The target is a bacterial flavodoxin.

Target sequence: MQGKRILVAYFSRADENTGGVGYIEKGNTRILAEMAADITKGDLFEIKTVKSYPKEYRPATEVAKQEKENNERPEINGPLPDMSQYDVIFLGYPIWWSDLPMGVYTFLEKENFAGKTIIPFCTHEGSGIGNTERFIAETTKAKVLSGLEMRGKKAQTQQAEARKDMEKWVNESLGN

Starting binder sequence: MISLEEAREFFDEEMVREALEFHERMDRRGRLSPRQSRRIRRLFRRLREYGGNIRRAKEDPELVEEFHEGLFDFSS

The predicted pose of the binder on its target:
């Protein structure tokens, strides 16, 4: 996709993760999003909810579960990107309860993706990408390509290997 | 991969029960992939083999790993 204008939009949560084994200063999805933006020379946008999730892992999972069960659309910080400037959106998110975080749906529903291509990437702790590619396609009516999935520990602790995987996948997705 | 010790910290009776019930609801709503649905059904079957005894089930490292991967996926 030579000459395509690229946005890397992502949602990520730092703080306490993986059952209290420790705090992380940069979320796993953010690590991959920064790699994608560097590889593509695309713009980077963080989807950030106005209300922060609890810093503790288990309370955060419970807030997220309630948001999903109630089909909530948490408010996100603006200003949102002007989608008319982009052809391709790399969309990054952690898997939360077998789905995207609800704040990502807020973003997808507020923006217009007509004529755009969305290329998903997710971090997970074992479940894989699930049905999230389909959920994105249903929500946006955009063309959605096959996404990348990566375990969060790899993104956090094996960044050279993660970068190699990201480079290969980005190039394949763009037809390079 | 999360260590076995880390995975066991999530493997308590209340969290396992709530996570399984949540995924059953998502399955009924058509929100789970066929792979995810099969995994959840397998986890229920494996738990029944231990008589629902979470304390005993968590001594099985393979089952602990499967529960964590299937039930507690909440990445960053």
């Amino acid at each position: 996709m030579q000459g395509k204008r690229i946005l890397v939009a992502y949602f990520s949560r730092a703080d306490e993760n993986t059952g209290g084994v420790g705090y992380i200063e940069k979320g796993n999805t953010r690590i991959l999003a920064e790699m994608a933006a560097d590889i593509t020379k695309g713009d980077l946008f963080e989807i950030k909810t106005v209300k922060s999730y609890p810093k503790e892992y288990r309370p955060a999972t419970e807030v997220a579960k309630q948001e999903k069960e109630n089909n909530e659309r948490p408010e996100i910080n603006g200003p949102l990107p002007d989608m008319s400037q982009y052809d391709v959106i790399f969309l990054g998110y952690p898997i939360w309860w077998s789905d995207l975080p609800m704040g990502v749906y807020t973003f997808l529903e507020k923006e217009n993706f007509a004529g755009k291509t969305i290329i998903p990437f997710c971090t997970h702790e074992g479940s894989g990408i699930g049905n999230t590619e389909r959920f994105i396609a249903e929500t946006t009516k955009a063309k959605v390509l096959s996404g990348l999935e990566m375990r969060g520990k790899k993104a956090q602790t094996q960044q050279a290997e993660a970068r190699k995987d990201m480079e290969k996948w980005v190039n394949e997705s763009l037809g390079n | 991969m999360i260590s076995l010790e880390e995975a066991r910290e999530f493997f308590d009776e209340e969290m396992v029960r709530e996570a399984l019930e949540f995924h059953e609801r998502m399955d009924r709503r058509g929100r789970l992939s066929p792979r995810q649905s099969r995994r959840i059904r397998r986890l229920f079957r494996r738990l029944r083999e231990y008589g629902g005894n979470i304390r005993r089930a968590k001594e099985d490292p393979e089952l602990v790993e499967e529960f964590h991967e299937g039930l507690f996926d909440f990445s960053s």

All structures and binding effects described here are predicted by computation, not measured in a laboratory.

Trial 1 makes the binder edits Glu6Ile, Asp73Phe and Ser75Ile. Glu6, in helix 1, has no stable contact. In the C-terminal tail, Asp73 hydrogen-bonds to the target's Glu125–Ser127 loop, and Ser75 to target Thr123 and Glu125. The edits are predicted to disfavor complex formation and are dropped. No reliable bound arrangement emerges, possibly because bulky nonpolar groups replace the tail's hydrogen-bonding side chains.

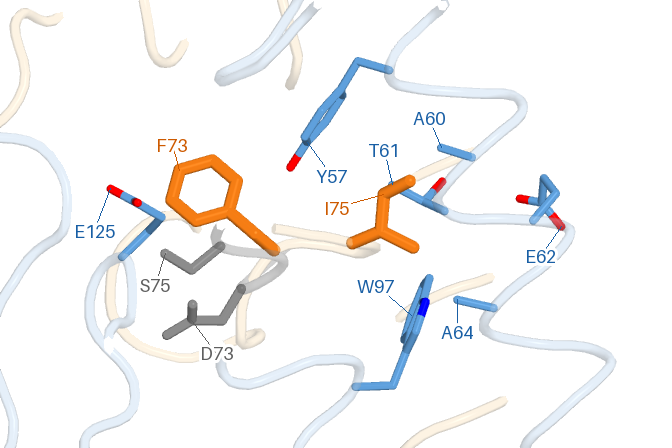
Ser75Ile and Asp73Phe, overlaid on the earlier pose near target Tyr57, Trp97 and Glu125, with old side chains gray, new ones orange and target residues blue. Dashes in these pictures mark polar contacts in a single prediction; the discussion ignores those that don't recur across predictions.

Trial 2 makes Phe44Ala, at a helix 3 position without steady target contact. The predicted result is a gain in affinity, and the edit is kept. Alanine makes no lasting contact either, so the interface does not explain the gain.

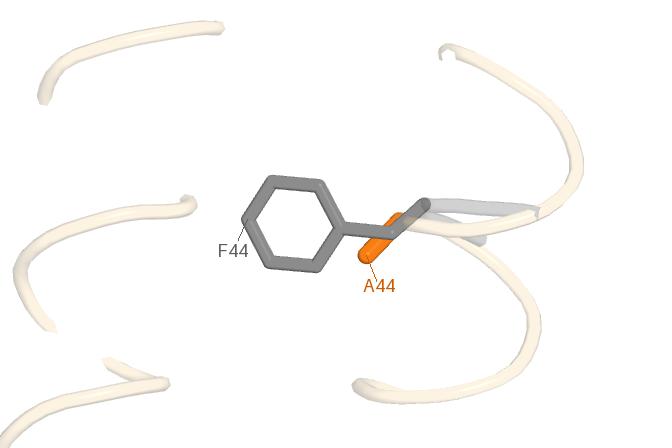
Phe44Ala, with no target residue close enough to show.

Trial 3 combines Ile2Leu, Ser33Ala and Ser76Ala, all in loops. Ile2 rests on target Thr18 and Gly19, Ser33 grazes target Gly130 and Asn131, and Ser76 hydrogen-bonds to target Ser12, Arg13 and Asn28. Versus the best design so far, the variant is predicted to bind about equally well and is not kept. Leu2 and Ala33 retain nearby contacts, and Ala76 still bonds through its backbone, suggesting that the terminal hydroxyl is dispensable.

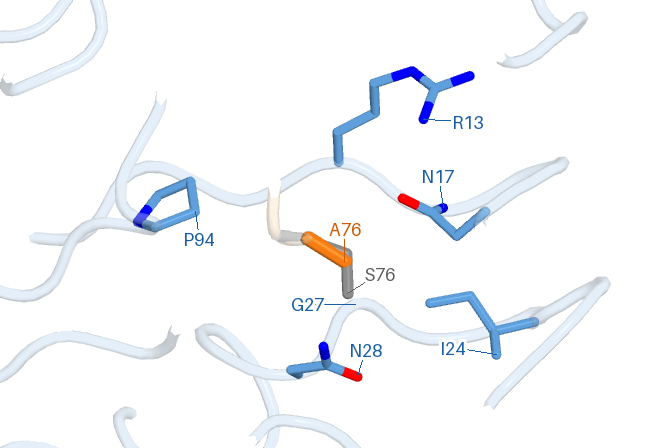
Ser76Ala near target Arg13, Gly27 and Asn28.

Trial 4 makes Asp73Ser, replacing the aspartate that bonds to target Trp97 and Glu125–Ser127. Overall, modelled binding is essentially unchanged, and the edit is set aside. Serine still bonds to the backbone of target Glu125 and Gly126, so a small polar group appears sufficient.

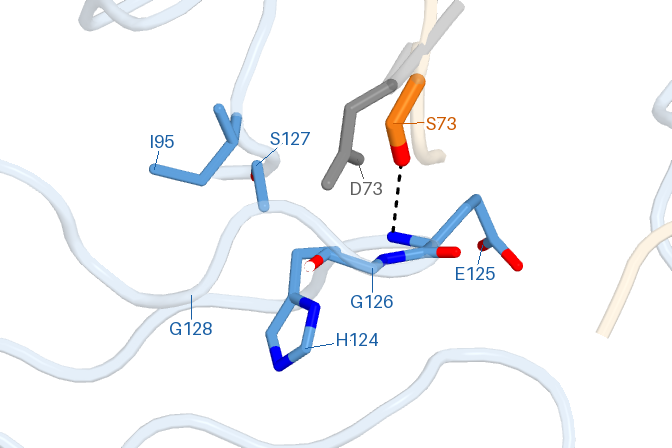
Asp73Ser beside target His124 through Gly128.

Trial 5 makes Leu32Ile, in a loop whose backbone bonds to target Asn131. The edit likely leaves predicted complex formation unaffected and is not retained. Ile32 only brushes target Ser98. Binder Arg29 gains a salt bridge to target Glu69 while binder Asp12 loses one to target Arg58, changes that may offset each other.

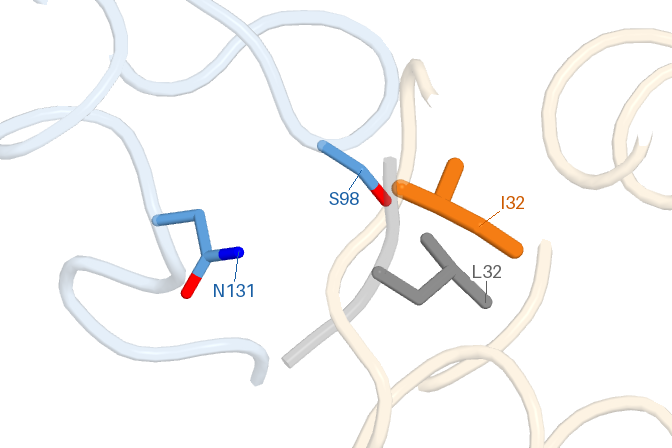
Leu32Ile near target Ser98 and Asn131.

Trial 6 combines Asp12Ser, Arg31Leu and Gln36Leu. Asp12 pairs with target Arg58. Loop residue Arg31 pairs with target Asp99 and touches Phe135, but lies near the like-charged Lys68. Gln36, in helix 3, grazes target Ser98, Gly130 and Asn131. The prediction is a loss in affinity, and the edits are discarded. Both salt bridges disappear and the new residues make little contact, but no single edit can be blamed.

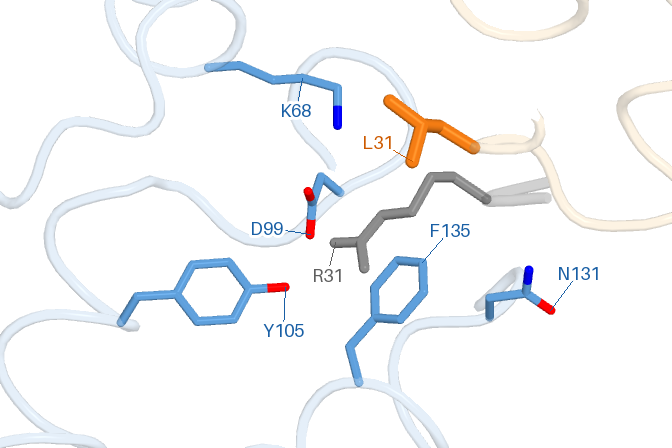
Arg31Leu near target Lys68, Asp99 and Phe135.

Trial 7 combines Phe10Gly, His23Asn and Arg31Lys. Phe10, in helix 1, lies against target Tyr57 and Arg58. His23, in helix 2, contacts target Trp97 and Ser98, and Arg31 pairs with target Asp99. Compared with the best design so far, the variant is expected to bind worse and is rejected. All three replacements make only glancing contact. Lost ring packing and the flexibility of a helical glycine are plausible causes.

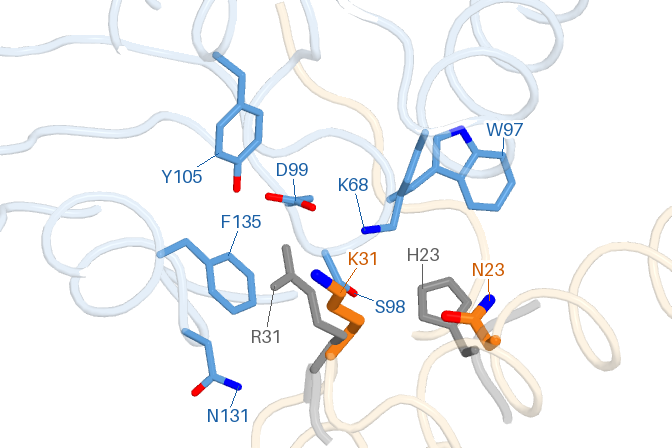
Arg31Lys and His23Asn near target Trp97, Ser98, Asp99 and Phe135.

Trial 8 combines Asp12Ser, Glu21Ala and Arg31Leu. Asp12 and Arg31 pair with target Arg58 and Asp99, respectively, while Glu21 in helix 2 has no regular partner. All told, the variant is predicted to bind more strongly, and all three edits carry forward. Ser12 and Ala21 make little or no contact. Leu31 keeps the Phe135 packing and a backbone bond to target Asn131, without placing a positive charge near target Lys68. The contrast with trial 6 points to Glu21Ala helping, Gln36Leu hurting, or both.

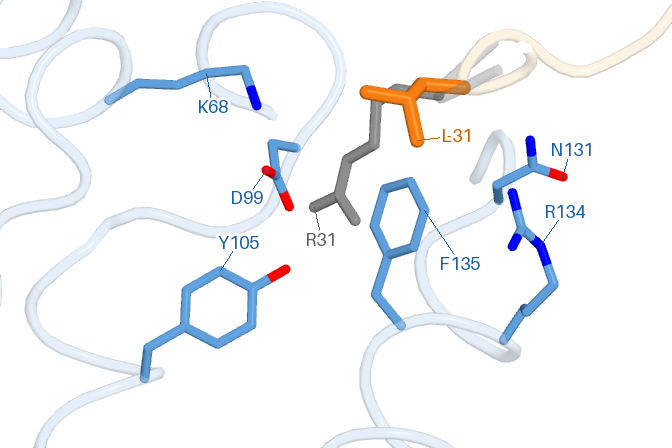
Arg31Leu near target Lys68, Asn131 and Phe135.

Trial 9 combines Glu9Lys, Phe22Leu and Asp73Ser. Glu9, in helix 1, has no stable contact. Phe22, in helix 2, sits against target Lys65, Lys68, Glu69 and Trp97, and Asp73 bonds to target Glu125–Ser127. The set is predicted to favor complex formation and becomes the best design so far. Leu22 and Ser73 preserve most contacts, while Lys9 forms a salt bridge with target Glu16. This charge match may contribute, though it is not isolated.

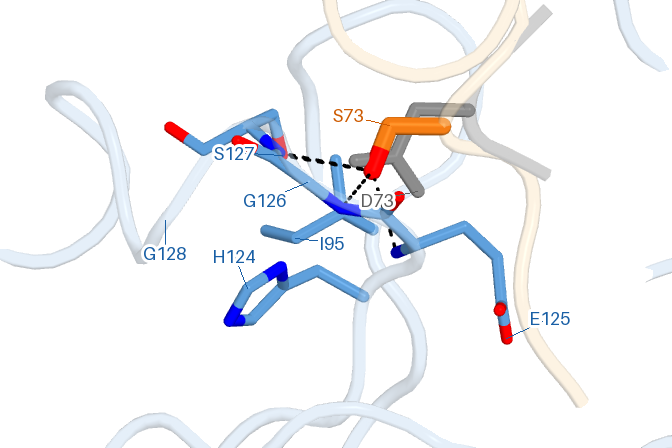
Asp73Ser beside target Glu125, Gly126 and Ser127.

Trial 10 combines Phe10Tyr, Gln36Arg and Gly51Ala. Phe10 now packs against target Glu16, Thr18, Tyr57 and Arg58, Gln36 skims target Ser98, Gly130 and Asn131, and loop residue Gly51 has no steady contact. The computed result is a large loss in affinity, and the edits are dropped. With no dependable model of the complex, contacts cannot identify the cause.

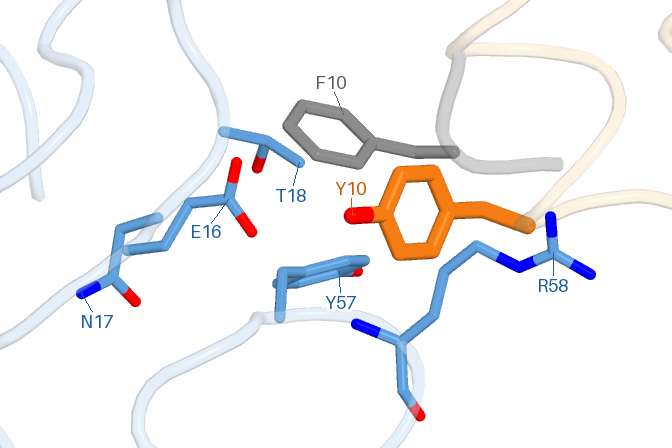
Phe10Tyr overlaid on the earlier pose near target Glu16, Thr18, Tyr57 and Arg58.

Trial 11 combines Arg8Lys, Phe10Tyr and Gln36Arg. Arg8, in helix 1, lacks a lasting contact, while Phe10 and Gln36 sit as before. Against the best design so far, the variant is predicted to bind far worse and is discarded. Again no reliable arrangement emerges, which casts suspicion on the two edits shared with trial 10.

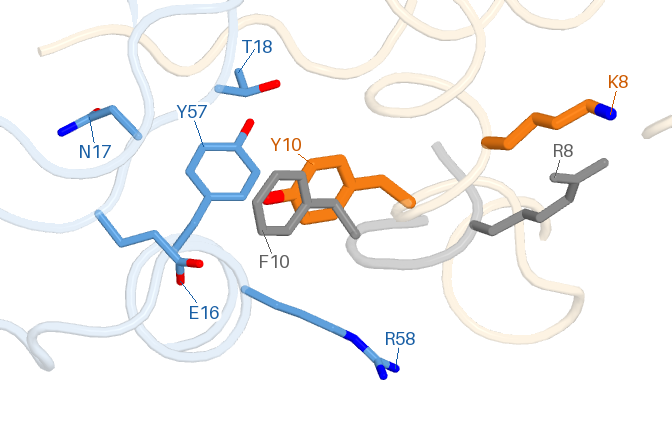
Phe10Tyr and Arg8Lys near target Glu16, Tyr57 and Arg58.

Trial 12 combines Phe10Tyr with Asn53Asp in a loop and Arg55Glu in helix 4. Of the old residues, only Phe10 steadily touches the target. Overall, predicted binding is about the same, and the variant is not kept. Asp53 and Glu55 gain no contacts. Tyr10 retains most of the ring packing and hydrogen-bonds to target Glu16, so tyrosine appears tolerated.

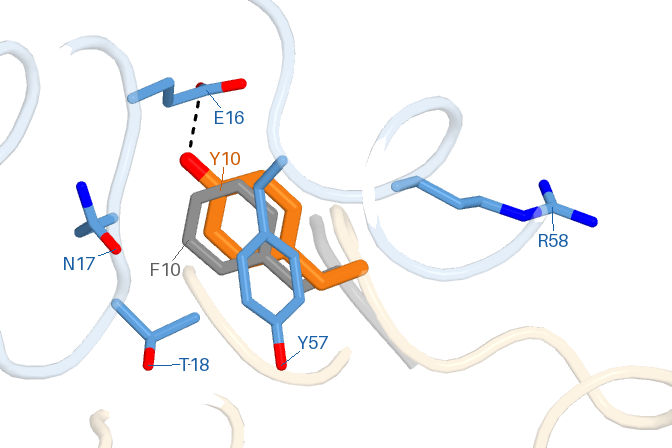
Phe10Tyr beside target Glu16, Thr18 and Tyr57.

Trial 13 combines Phe10Tyr, Glu18Ser and Gln36Arg. Glu18, in helix 2, pairs with target Lys65 near the like-charged Glu62, while Phe10 and Gln36 have their earlier contacts. The edits are expected to disfavor complex formation and are rejected. Tyr10 again bonds to target Glu16, Ser18 keeps only a hydrogen bond to target Lys65, and Arg36 reaches target Ser98 and Ser127. Either the lost salt bridge or the arginine could be responsible.

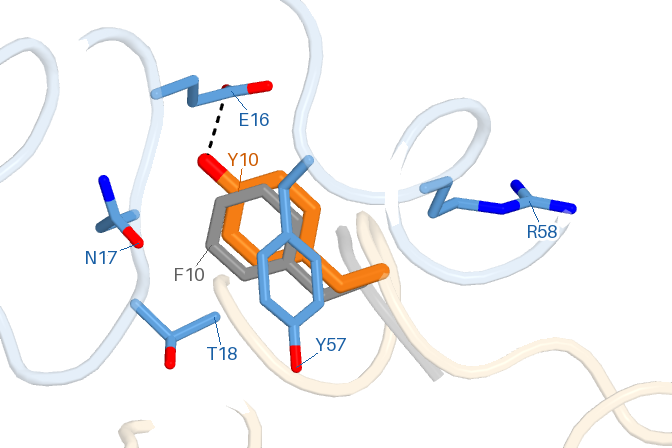
Phe10Tyr near target Glu16, Tyr57 and Arg58.

Trial 14 makes Gln36Arg alone, replacing the glutamine that grazes target Ser98, Gly130 and Asn131. The prediction is a large loss in affinity, and the edit is dropped. Arg36 bonds to target Ser98 and presses on Ser127, while hydrogen bonds from binder Glu69 to target Ser127 and from binder Ser75 to target Asn28 disappear. The long, charged side chain may disturb how the tail sits, and probably contributes to the losses in trials 10, 11 and 13.

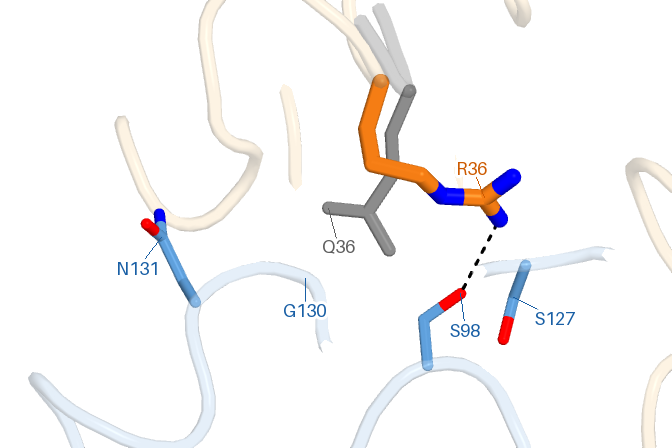
Gln36Arg near target Ser98, Ser127, Gly130 and Asn131.

Trial 15 combines Glu18Asn, Phe74Leu and Ser75Thr. Glu18 pairs with target Lys65. Phe74 nestles among target Tyr57, Thr61, Ala64, Trp96 and Trp97, and Ser75 bonds to target Asn28, Thr123 and Glu125. Versus the best design so far, modelled binding is worse, and the edits are not retained. Asn18 loses the salt bridge, Leu74 misses target Ala64 and Trp97, and Thr75 makes fewer hydrogen bonds. The tail seems to require a close fit.

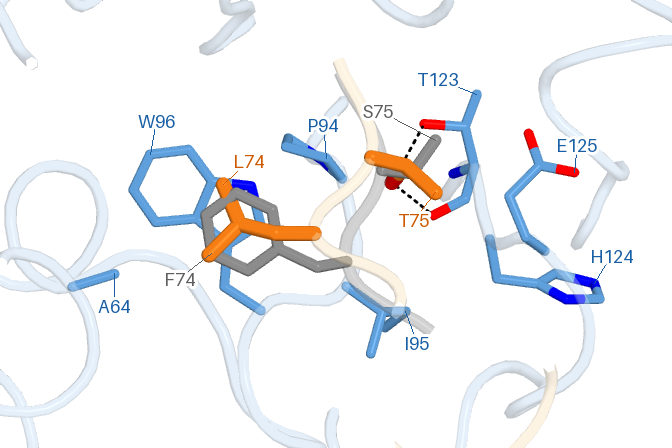
Ser75Thr and Phe74Leu near target Ala64, Trp96, Thr123 and Glu125.

Trial 16 combines Arg25Met, Phe74Val and Ser75Arg. Arg25, in helix 2, pairs with target Glu69, while Phe74 and Ser75 hold the tail contacts just described. All told, the variant is predicted to bind more weakly and is discarded. Met25 has no steady partner, Val74 touches only target Thr61 and Trp96, and Arg75 trades serine's side-chain bonds for one to target Thr18. An underfilled aromatic pocket and lost polar contacts may both matter.

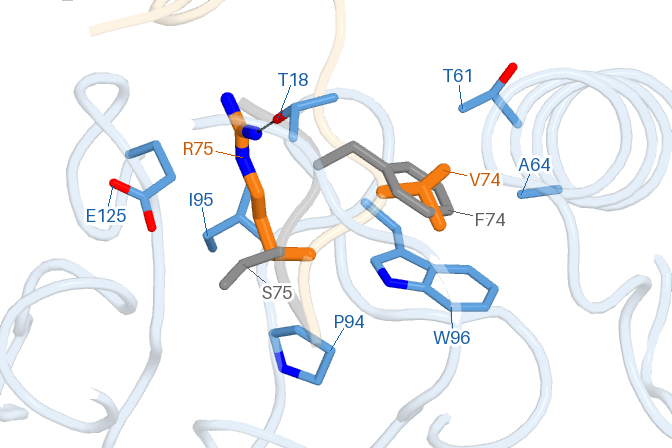
Ser75Arg and Phe74Val near target Thr18, Thr61, Trp96 and Glu125.

Trial 17 makes Gly52Phe, at a loop position without stable target contact. The edit is predicted to strongly disfavor complex formation and is rejected. No credible bound arrangement emerges. Contacts offer no explanation, but the loop may need a backbone conformation that glycine adopts most easily.

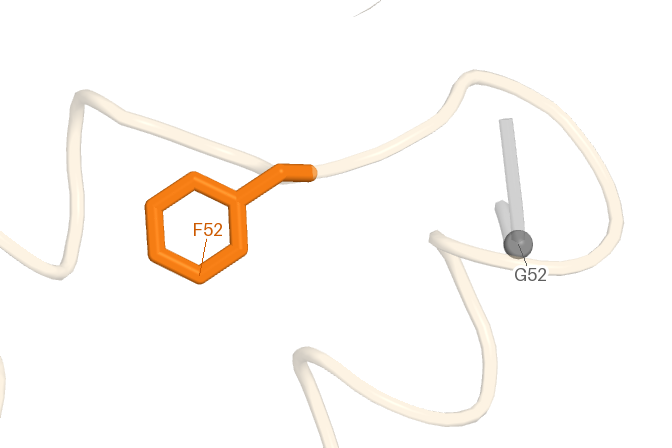
Gly52Phe overlaid on the earlier pose, with no target residue close enough to show.

The best design overall comes from trial 9 and carries Glu9Lys, Asp12Ser, Glu21Ala, Phe22Leu, Arg31Leu, Phe44Ala and Asp73Ser. Its interface is confidently modelled, and it is predicted to bind far better than the starting design.

Final binder sequence: MISLEEARKFFSEEMVREALALHERMDRRGLLSPRQSRRIRRLARRLREYGGNIRRAKEDPELVEEFHEGLFSFSS

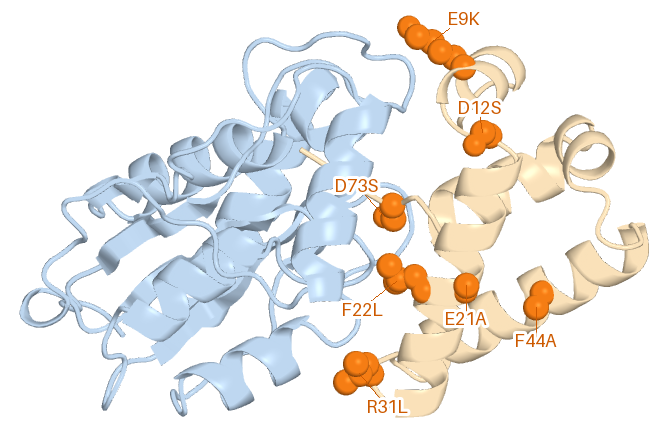
The final complex, with the target pale blue, the binder pale orange and side chains that differ from the start as orange spheres.

The predictions favor a closely fitted binder tail: a small polar residue at 73 for the target's Glu125–Ser127 backbone, phenylalanine at 74 among target Tyr57, Trp96 and Trp97, serine at 75, and a small residue at 76 that bonds through its backbone. Around this, they favor an aromatic ring at binder position 10 against target Tyr57, and nonpolar side chains at 22 and 31 against target Trp97 and Phe135. Binder Lys9, Glu18 and Arg25 complement target Glu16, Lys65 and Glu69, respectively. Most of these preferences rest on combined edits. Single edits support alanine at binder position 44 and argue against arginine at 36 and phenylalanine at 52. Enlarging Ser75 or shrinking Phe74 also appears best avoided.